Interviewer: What is the target, and where does the binder sit?

Designer: The target is the DNA repair protein RadC from Acetobacter, possibly just one domain of it. The site is a largely helical, hydrophobic surface with several basic residues alongside. All structures and effects on binding here are computed predictions rather than measurements.

Interviewer: The target sequence is: MRLRVEQKGASGLADYEILEMLLFPGVPRRDTKPQAKALINSFGSLSAVLEAPAAALKEAGVGPACVRLLALMPEIAEKLSTPQTTKRADIGKWDKLLTYCHTAFTGLPAGQLRVLFLDIKNHLLADEPVMDMPDKTTKACVADILKQALAHNASALVTVRLVSDGLSRAQQMQKDIPFVQALLKAAPLLALDVHDHLVMRNGQWLSFRTMGQDEW

The starting minibinder, 68 residues long, is: SREGARRIIAAVARLANRTGDPELKRLALRVAYRVARAAGEDPEDVKEVLRLLGPYPPEGDWDPDIFN

Each candidate makes swaps in the baseline, the best binder so far. What happens with S1→Y and L53→F?

Designer: Predicted binding is far weaker. In the baseline, binder S1 only grazes target S11 and G12, while L53, in helix 3, nestles against target L146, L150 and L190. The candidate cannot be placed reliably, so its contacts are unknown. An aromatic ring may fit poorly among those leucines, though the tyrosine could also matter.

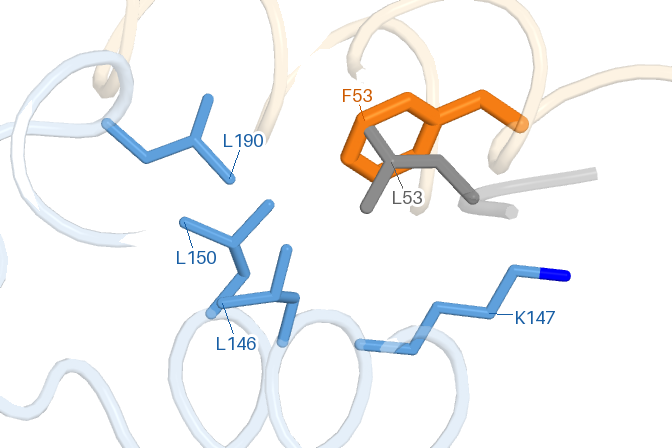
L53→F beside target L146, L150 and L190, with the old side chain gray, the new one orange and target residues blue. Here and below, any dashes link polar atoms that lie close in one sampled model; the text goes by what most predictions agree on, which may be fewer bonds.

Interviewer: What about V46→F and L52→W, both in helix 3?

Designer: The modelled interface deteriorates. Phenylalanine leans more fully on target L189, and tryptophan extends beyond target K139 and A143 to V142, L146 and A186. However, binder E41 and V49 lose target L189, and binder V35 loses target M21. The added bulk may displace neighbouring contacts.

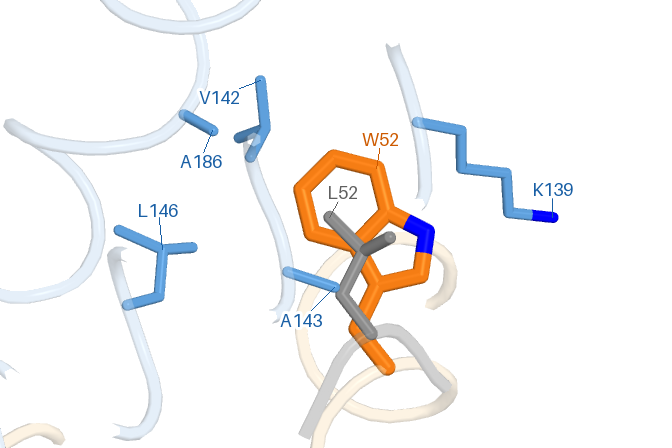
L52→W among target K139, V142, A143, L146 and A186.

Interviewer: And R34→W with L53→E?

Designer: That pair is predicted to be severely damaging. Binder R34, in helix 2, rests on target F24 in the baseline, but no dependable arrangement emerges for the candidate. Burying a carboxylate among the target's leucines would be costly, which makes glutamate a plausible cause without clearing the tryptophan.

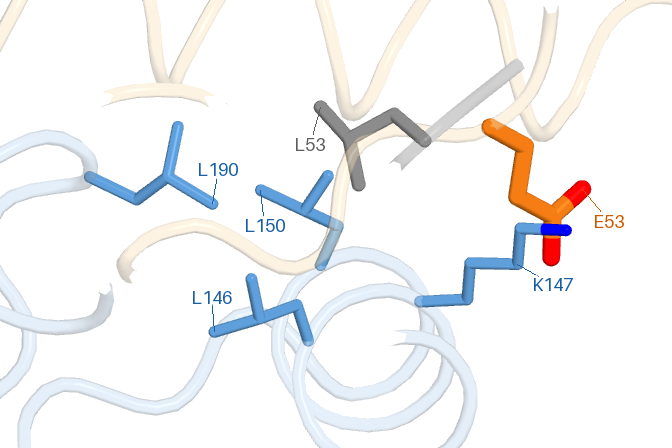
L53→E, laid onto the earlier design's pose, near target L146, L150 and L190.

Interviewer: How do L15→A and R30→E fare?

Designer: They are predicted to be neutral, so the baseline stays. In helix 1, binder L15 lies against target L72 and I76; alanine keeps L72 and trades I76 for M73. In helix 2, binder position 30 goes from brushing target P25 to lying against F24. New contacts elsewhere, including a salt bridge from binder R14 to target E75, may compensate for the smaller side chain.

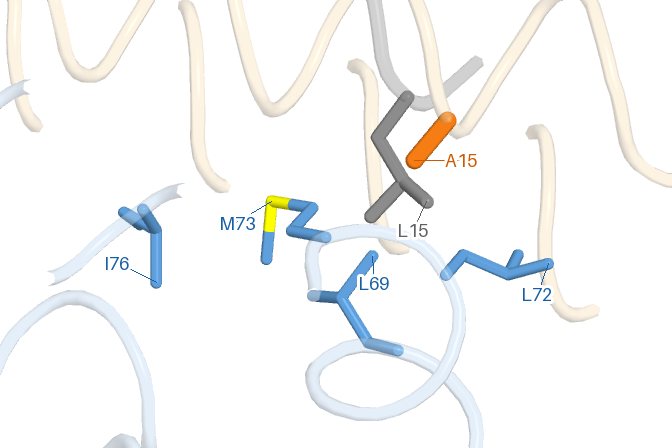
L15→A with target L69, L72, M73 and I76.

Interviewer: What comes of L15→E with D45→K?

Designer: Predicted affinity is about the same. Glutamate still touches target L72, although it sits near the like charge of target E75. Lysine gives up the salt bridge between binder D45, in helix 3, and target K185. Neither original side chain appears essential.

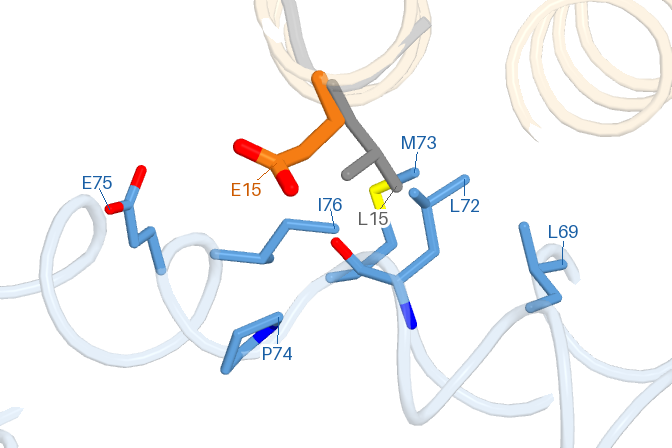
L15→E near target L72, E75 and I76.

Interviewer: Suppose the swaps are E41→Q and L53→K.

Designer: Predicted affinity is much lower. Binder E41 normally reaches from a loop to target L189, but this candidate has no trustworthy placement. Different companion swaps now give the same result whenever binder L53 changes, suggesting that the target's leucine patch accepts neither a charge nor a large ring there.

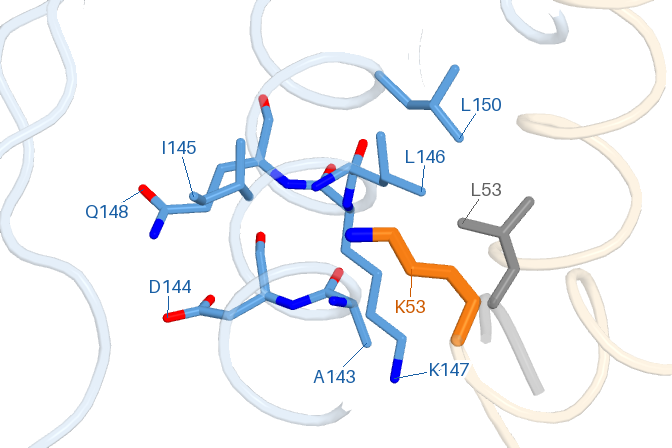
L53→K, laid onto the earlier design's pose, near target L146, K147 and L150.

Interviewer: What do E48→V and L52→I do?

Designer: The modelled interface deteriorates sharply. Binder E48 forms a salt bridge with target K139, whereas valine finds no lasting partner. Isoleucine also leaves target K139, keeping A143 and adding L146 and K147, while binder L53 loses target L146 and L190. Both the missing charge and the disturbed packing of helix 3 could contribute.

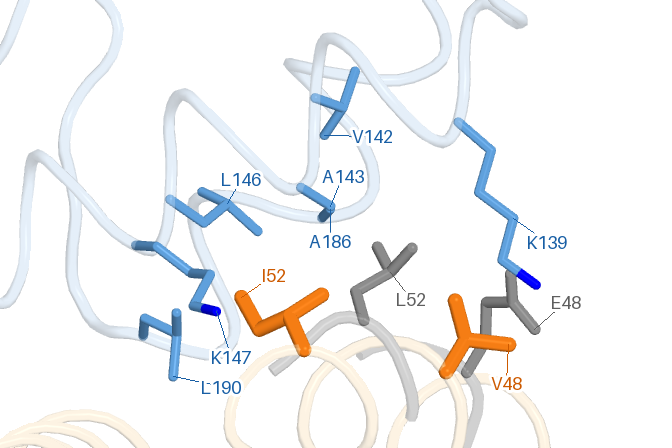
L52→I and E48→V with target K139, A143, L146, K147 and L190.

Interviewer: And the loop swaps G54→A and N68→W?

Designer: They are predicted to be tolerated, with no gain. Alanine loses glycine's faint touch on target K147, and binder position 68 makes no steady contact with either side chain. Elsewhere, binder A13 and N17 pick up target L150 while binder L53 loses target L146, perhaps an even exchange.

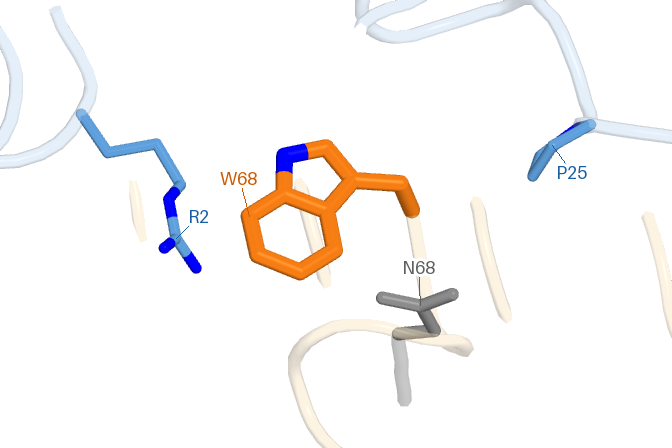
N68→W with target R2 and P25, the old binder laid onto the new pose.

Interviewer: Where do N17→Q and I66→V lead?

Designer: Predicted binding is stronger, and both swaps enter the baseline. In helix 1, glutamine skims target K147 and L150 just as asparagine does, and binder position 66, in helix 4, stays out of contact. Binder A13 gains packing against target L150, but that also appears in the preceding neutral candidate, so the contacts leave the gain unexplained.

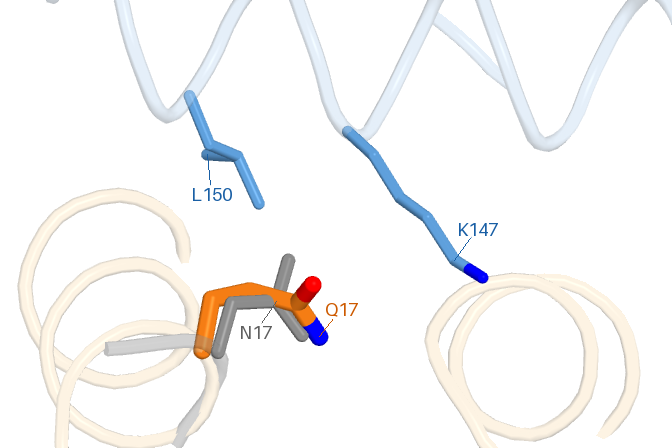
N17→Q beside target K147 and L150.

Interviewer: From that baseline, what about R6→A and A28→V?

Designer: The pair is predicted to be strongly deleterious. Binder R6, in helix 1, lies along target P188, L189 and A191 and hydrogen bonds to the P188 backbone. Alanine keeps L189 and A191 but loses P188, so arginine's reach and donor groups may matter. Binder position 28 has no stable target contact either way, although valine could strain helix 2.

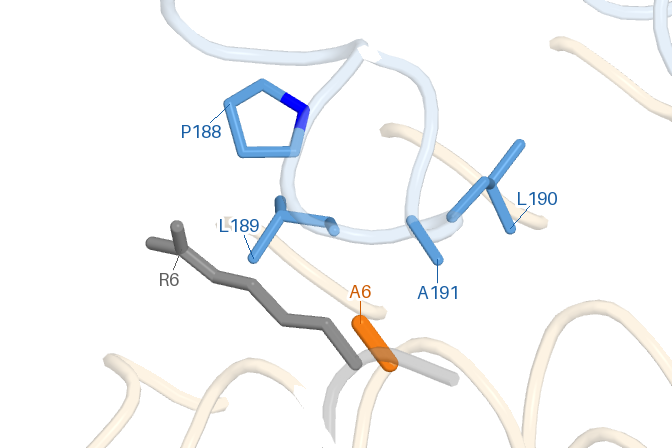
R6→A with target P188, L189, L190 and A191.

Interviewer: How does the candidate with R30→F and D45→S compare?

Designer: Predicted binding is essentially unchanged, and neither swap is kept. Phenylalanine meets target F24, where this baseline's arginine has no regular partner, while serine forfeits the salt bridge to target K185. Again that bridge looks dispensable, unless the new packing offsets its loss.

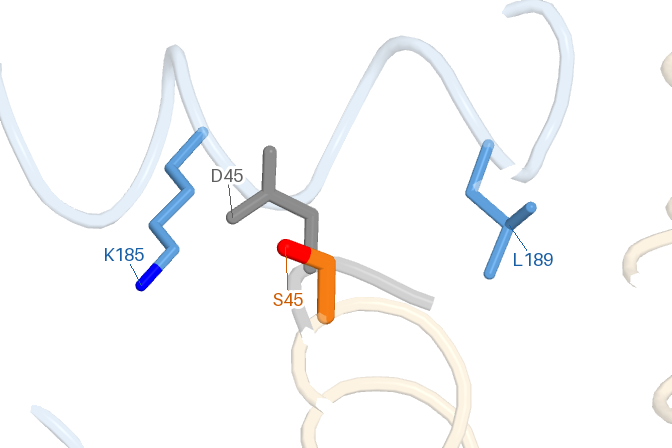
D45→S near target K185 and L189.

Interviewer: What follows from I9→V and L52→M?

Designer: The modelled interface improves, and both carry forward. Valine, in helix 1, remains at the fringe of target L189 and L190. Methionine keeps target A143 and contacts V142 in place of K139. Its flexible, unbranched chain may suit this spot better than tryptophan or isoleucine, but the contributions of the two swaps cannot be separated.

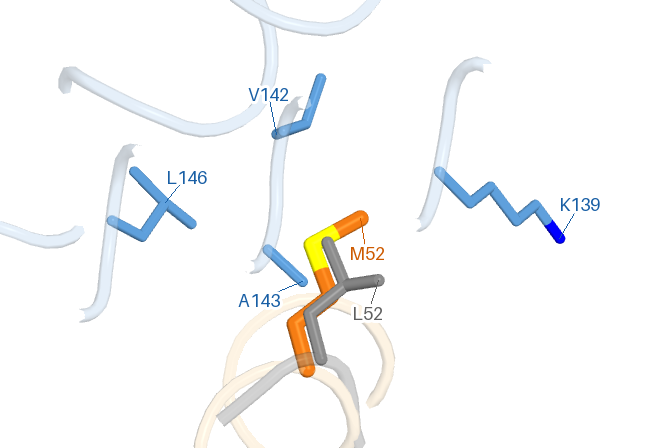
L52→M among target K139, V142, A143 and L146.

Interviewer: And P58→L with P64→S?

Designer: These are predicted to be neutral, leaving the baseline in place. Neither binder position, 58 in a loop or 64 in helix 4, engages the target before or after. The salt bridge from binder E48 to target K139 disappears, which suggests that losing it need not be costly.

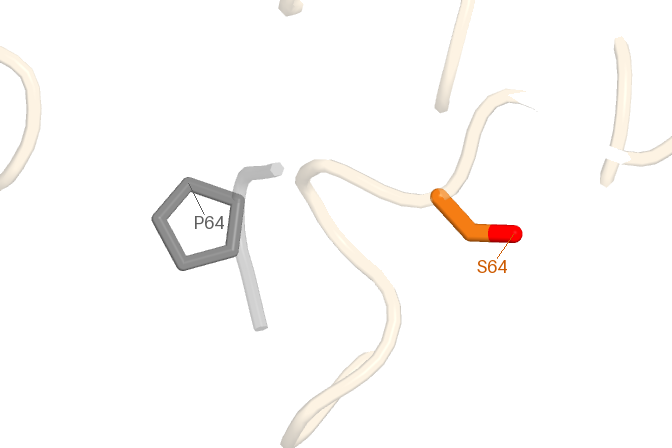
P64→S, the old binder laid onto the new pose, with no target residue near enough to draw.

Interviewer: What is the result of L27→F and D45→I?

Designer: Predicted affinity holds about level, so neither is adopted. In helix 2, phenylalanine retains leucine's contacts with target A65 and L69 but loses P25. Isoleucine replaces the salt bridge to target K185 with packing, presumably against the hydrocarbon part of the lysine.

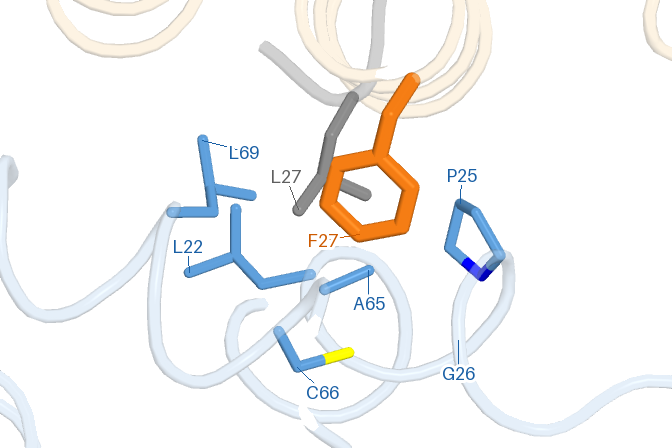
L27→F with target P25, A65, C66 and L69.

Interviewer: How about P58→L paired with D63→E?

Designer: This pair is predicted to be advantageous and joins the baseline. Neither the loop position nor binder position 63, in helix 4, holds a target contact before or after. Elsewhere, binder M52 gains target K139, and the backbone of binder G54 hydrogen bonds to target K147, so the effect may be indirect. Since P58→L is neutral alongside P64→S, glutamate may be responsible, though it never appears alone.

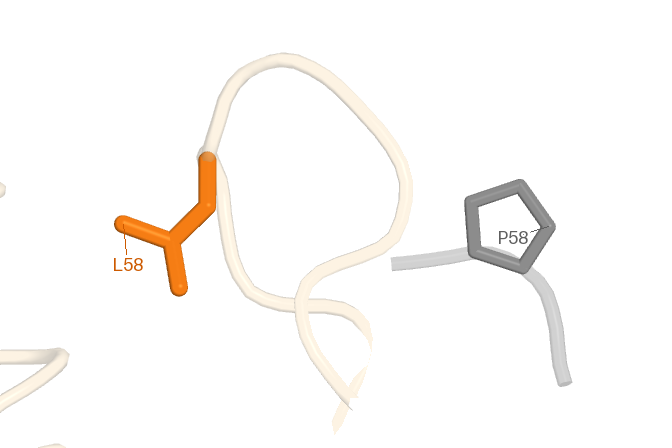
P58→L, the old binder laid onto the new pose, with no target residue close enough to show.

Interviewer: What happens with R2→T and A38→V?

Designer: Predicted binding is weaker. In helix 1, threonine loses arginine's light touch on target S11; in helix 2, valine meets target M21 as alanine does. Binder R7 gains hydrogen bonds to the target backbone, but binder R30 loses target P25, and binder G54 its bond to target K147. The binder may settle differently, through either swap.

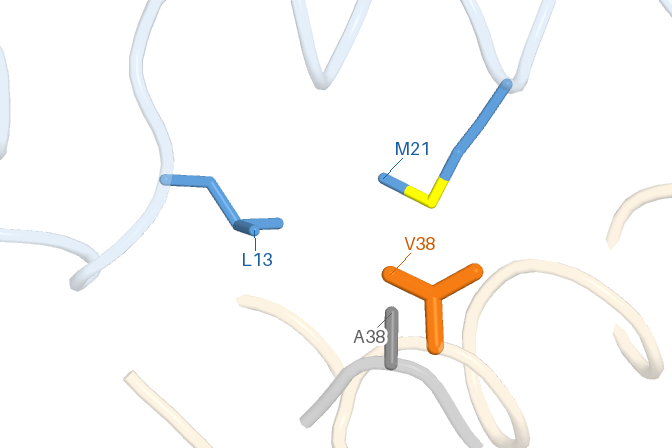
A38→V beside target L13 and M21.

Interviewer: And V9→I with L53→A?

Designer: Together they are predicted to be deleterious. The restored isoleucine, like valine, only brushes target L189 and L190. Binder L53 fits against target L146, K147, L150 and L190, whereas alanine loses L146 and scarcely reaches the rest. An underfilled hydrophobic patch is the likely explanation, although reversing the earlier swap could contribute.

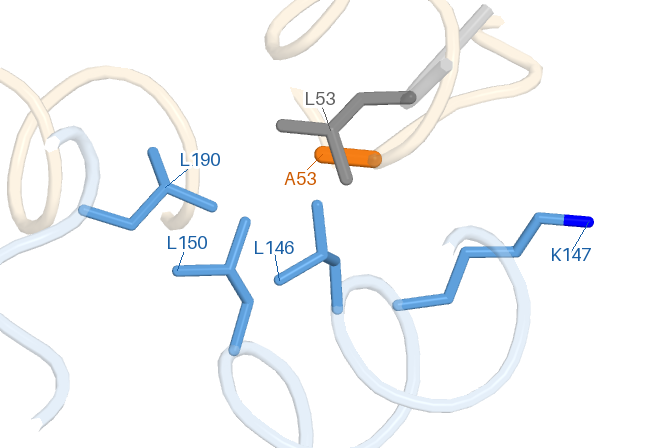
L53→A with target L146, K147, L150 and L190.

Interviewer: Which design is best overall?

Designer: It carries I9→V, N17→Q, L52→M, P58→L, D63→E and I66→V. Its predicted binding is far stronger than the starting design's, and its interface is modelled with confidence.

Its sequence is: SREGARRIVAAVARLAQRTGDPELKRLALRVAYRVARAAGEDPEDVKEVLRMLGPYPLEGDWEPDVFN

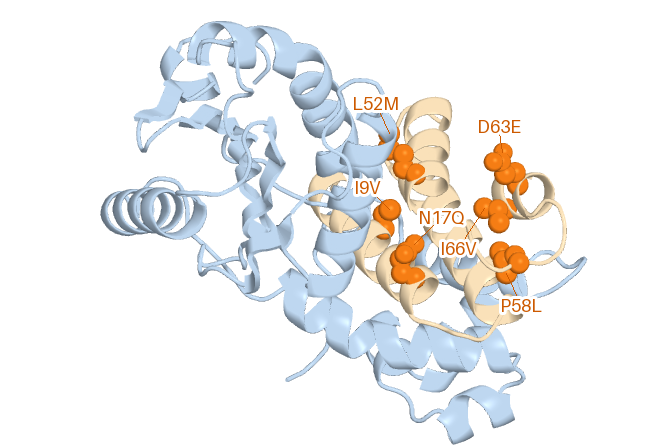
The whole final complex, with the target pale blue, the binder pale orange and side chains that differ from the start as orange spheres.

Interviewer: What does this target want from a binder?

Designer: The predictions favor a closely fitted hydrophobic face on helix 3. The clearest preference is for leucine at binder position 53, against target L146, L150 and L190. Beside it, flexible M52 covers target K139, V142 and A143, and compact V49 meets target A186, L189 and L190. On helix 1, they favor arginine at position 6, reaching the backbone of target P188. Binder R14 similarly bonds to target L150, and nonpolar L24 and V31 in helix 2 cover target L69 and L22, though no swap tests these or V49.

Binder positions 15, 27, 30 and 45 appear more forgiving, and positions away from the interface may help indirectly. The predictions argue against a charge, a ring or a tiny side chain at binder position 53. Less certainly, because the swaps come in pairs, they discourage tryptophan or isoleucine at 52, shortening R6, and crowding the small binder positions 28 and 38.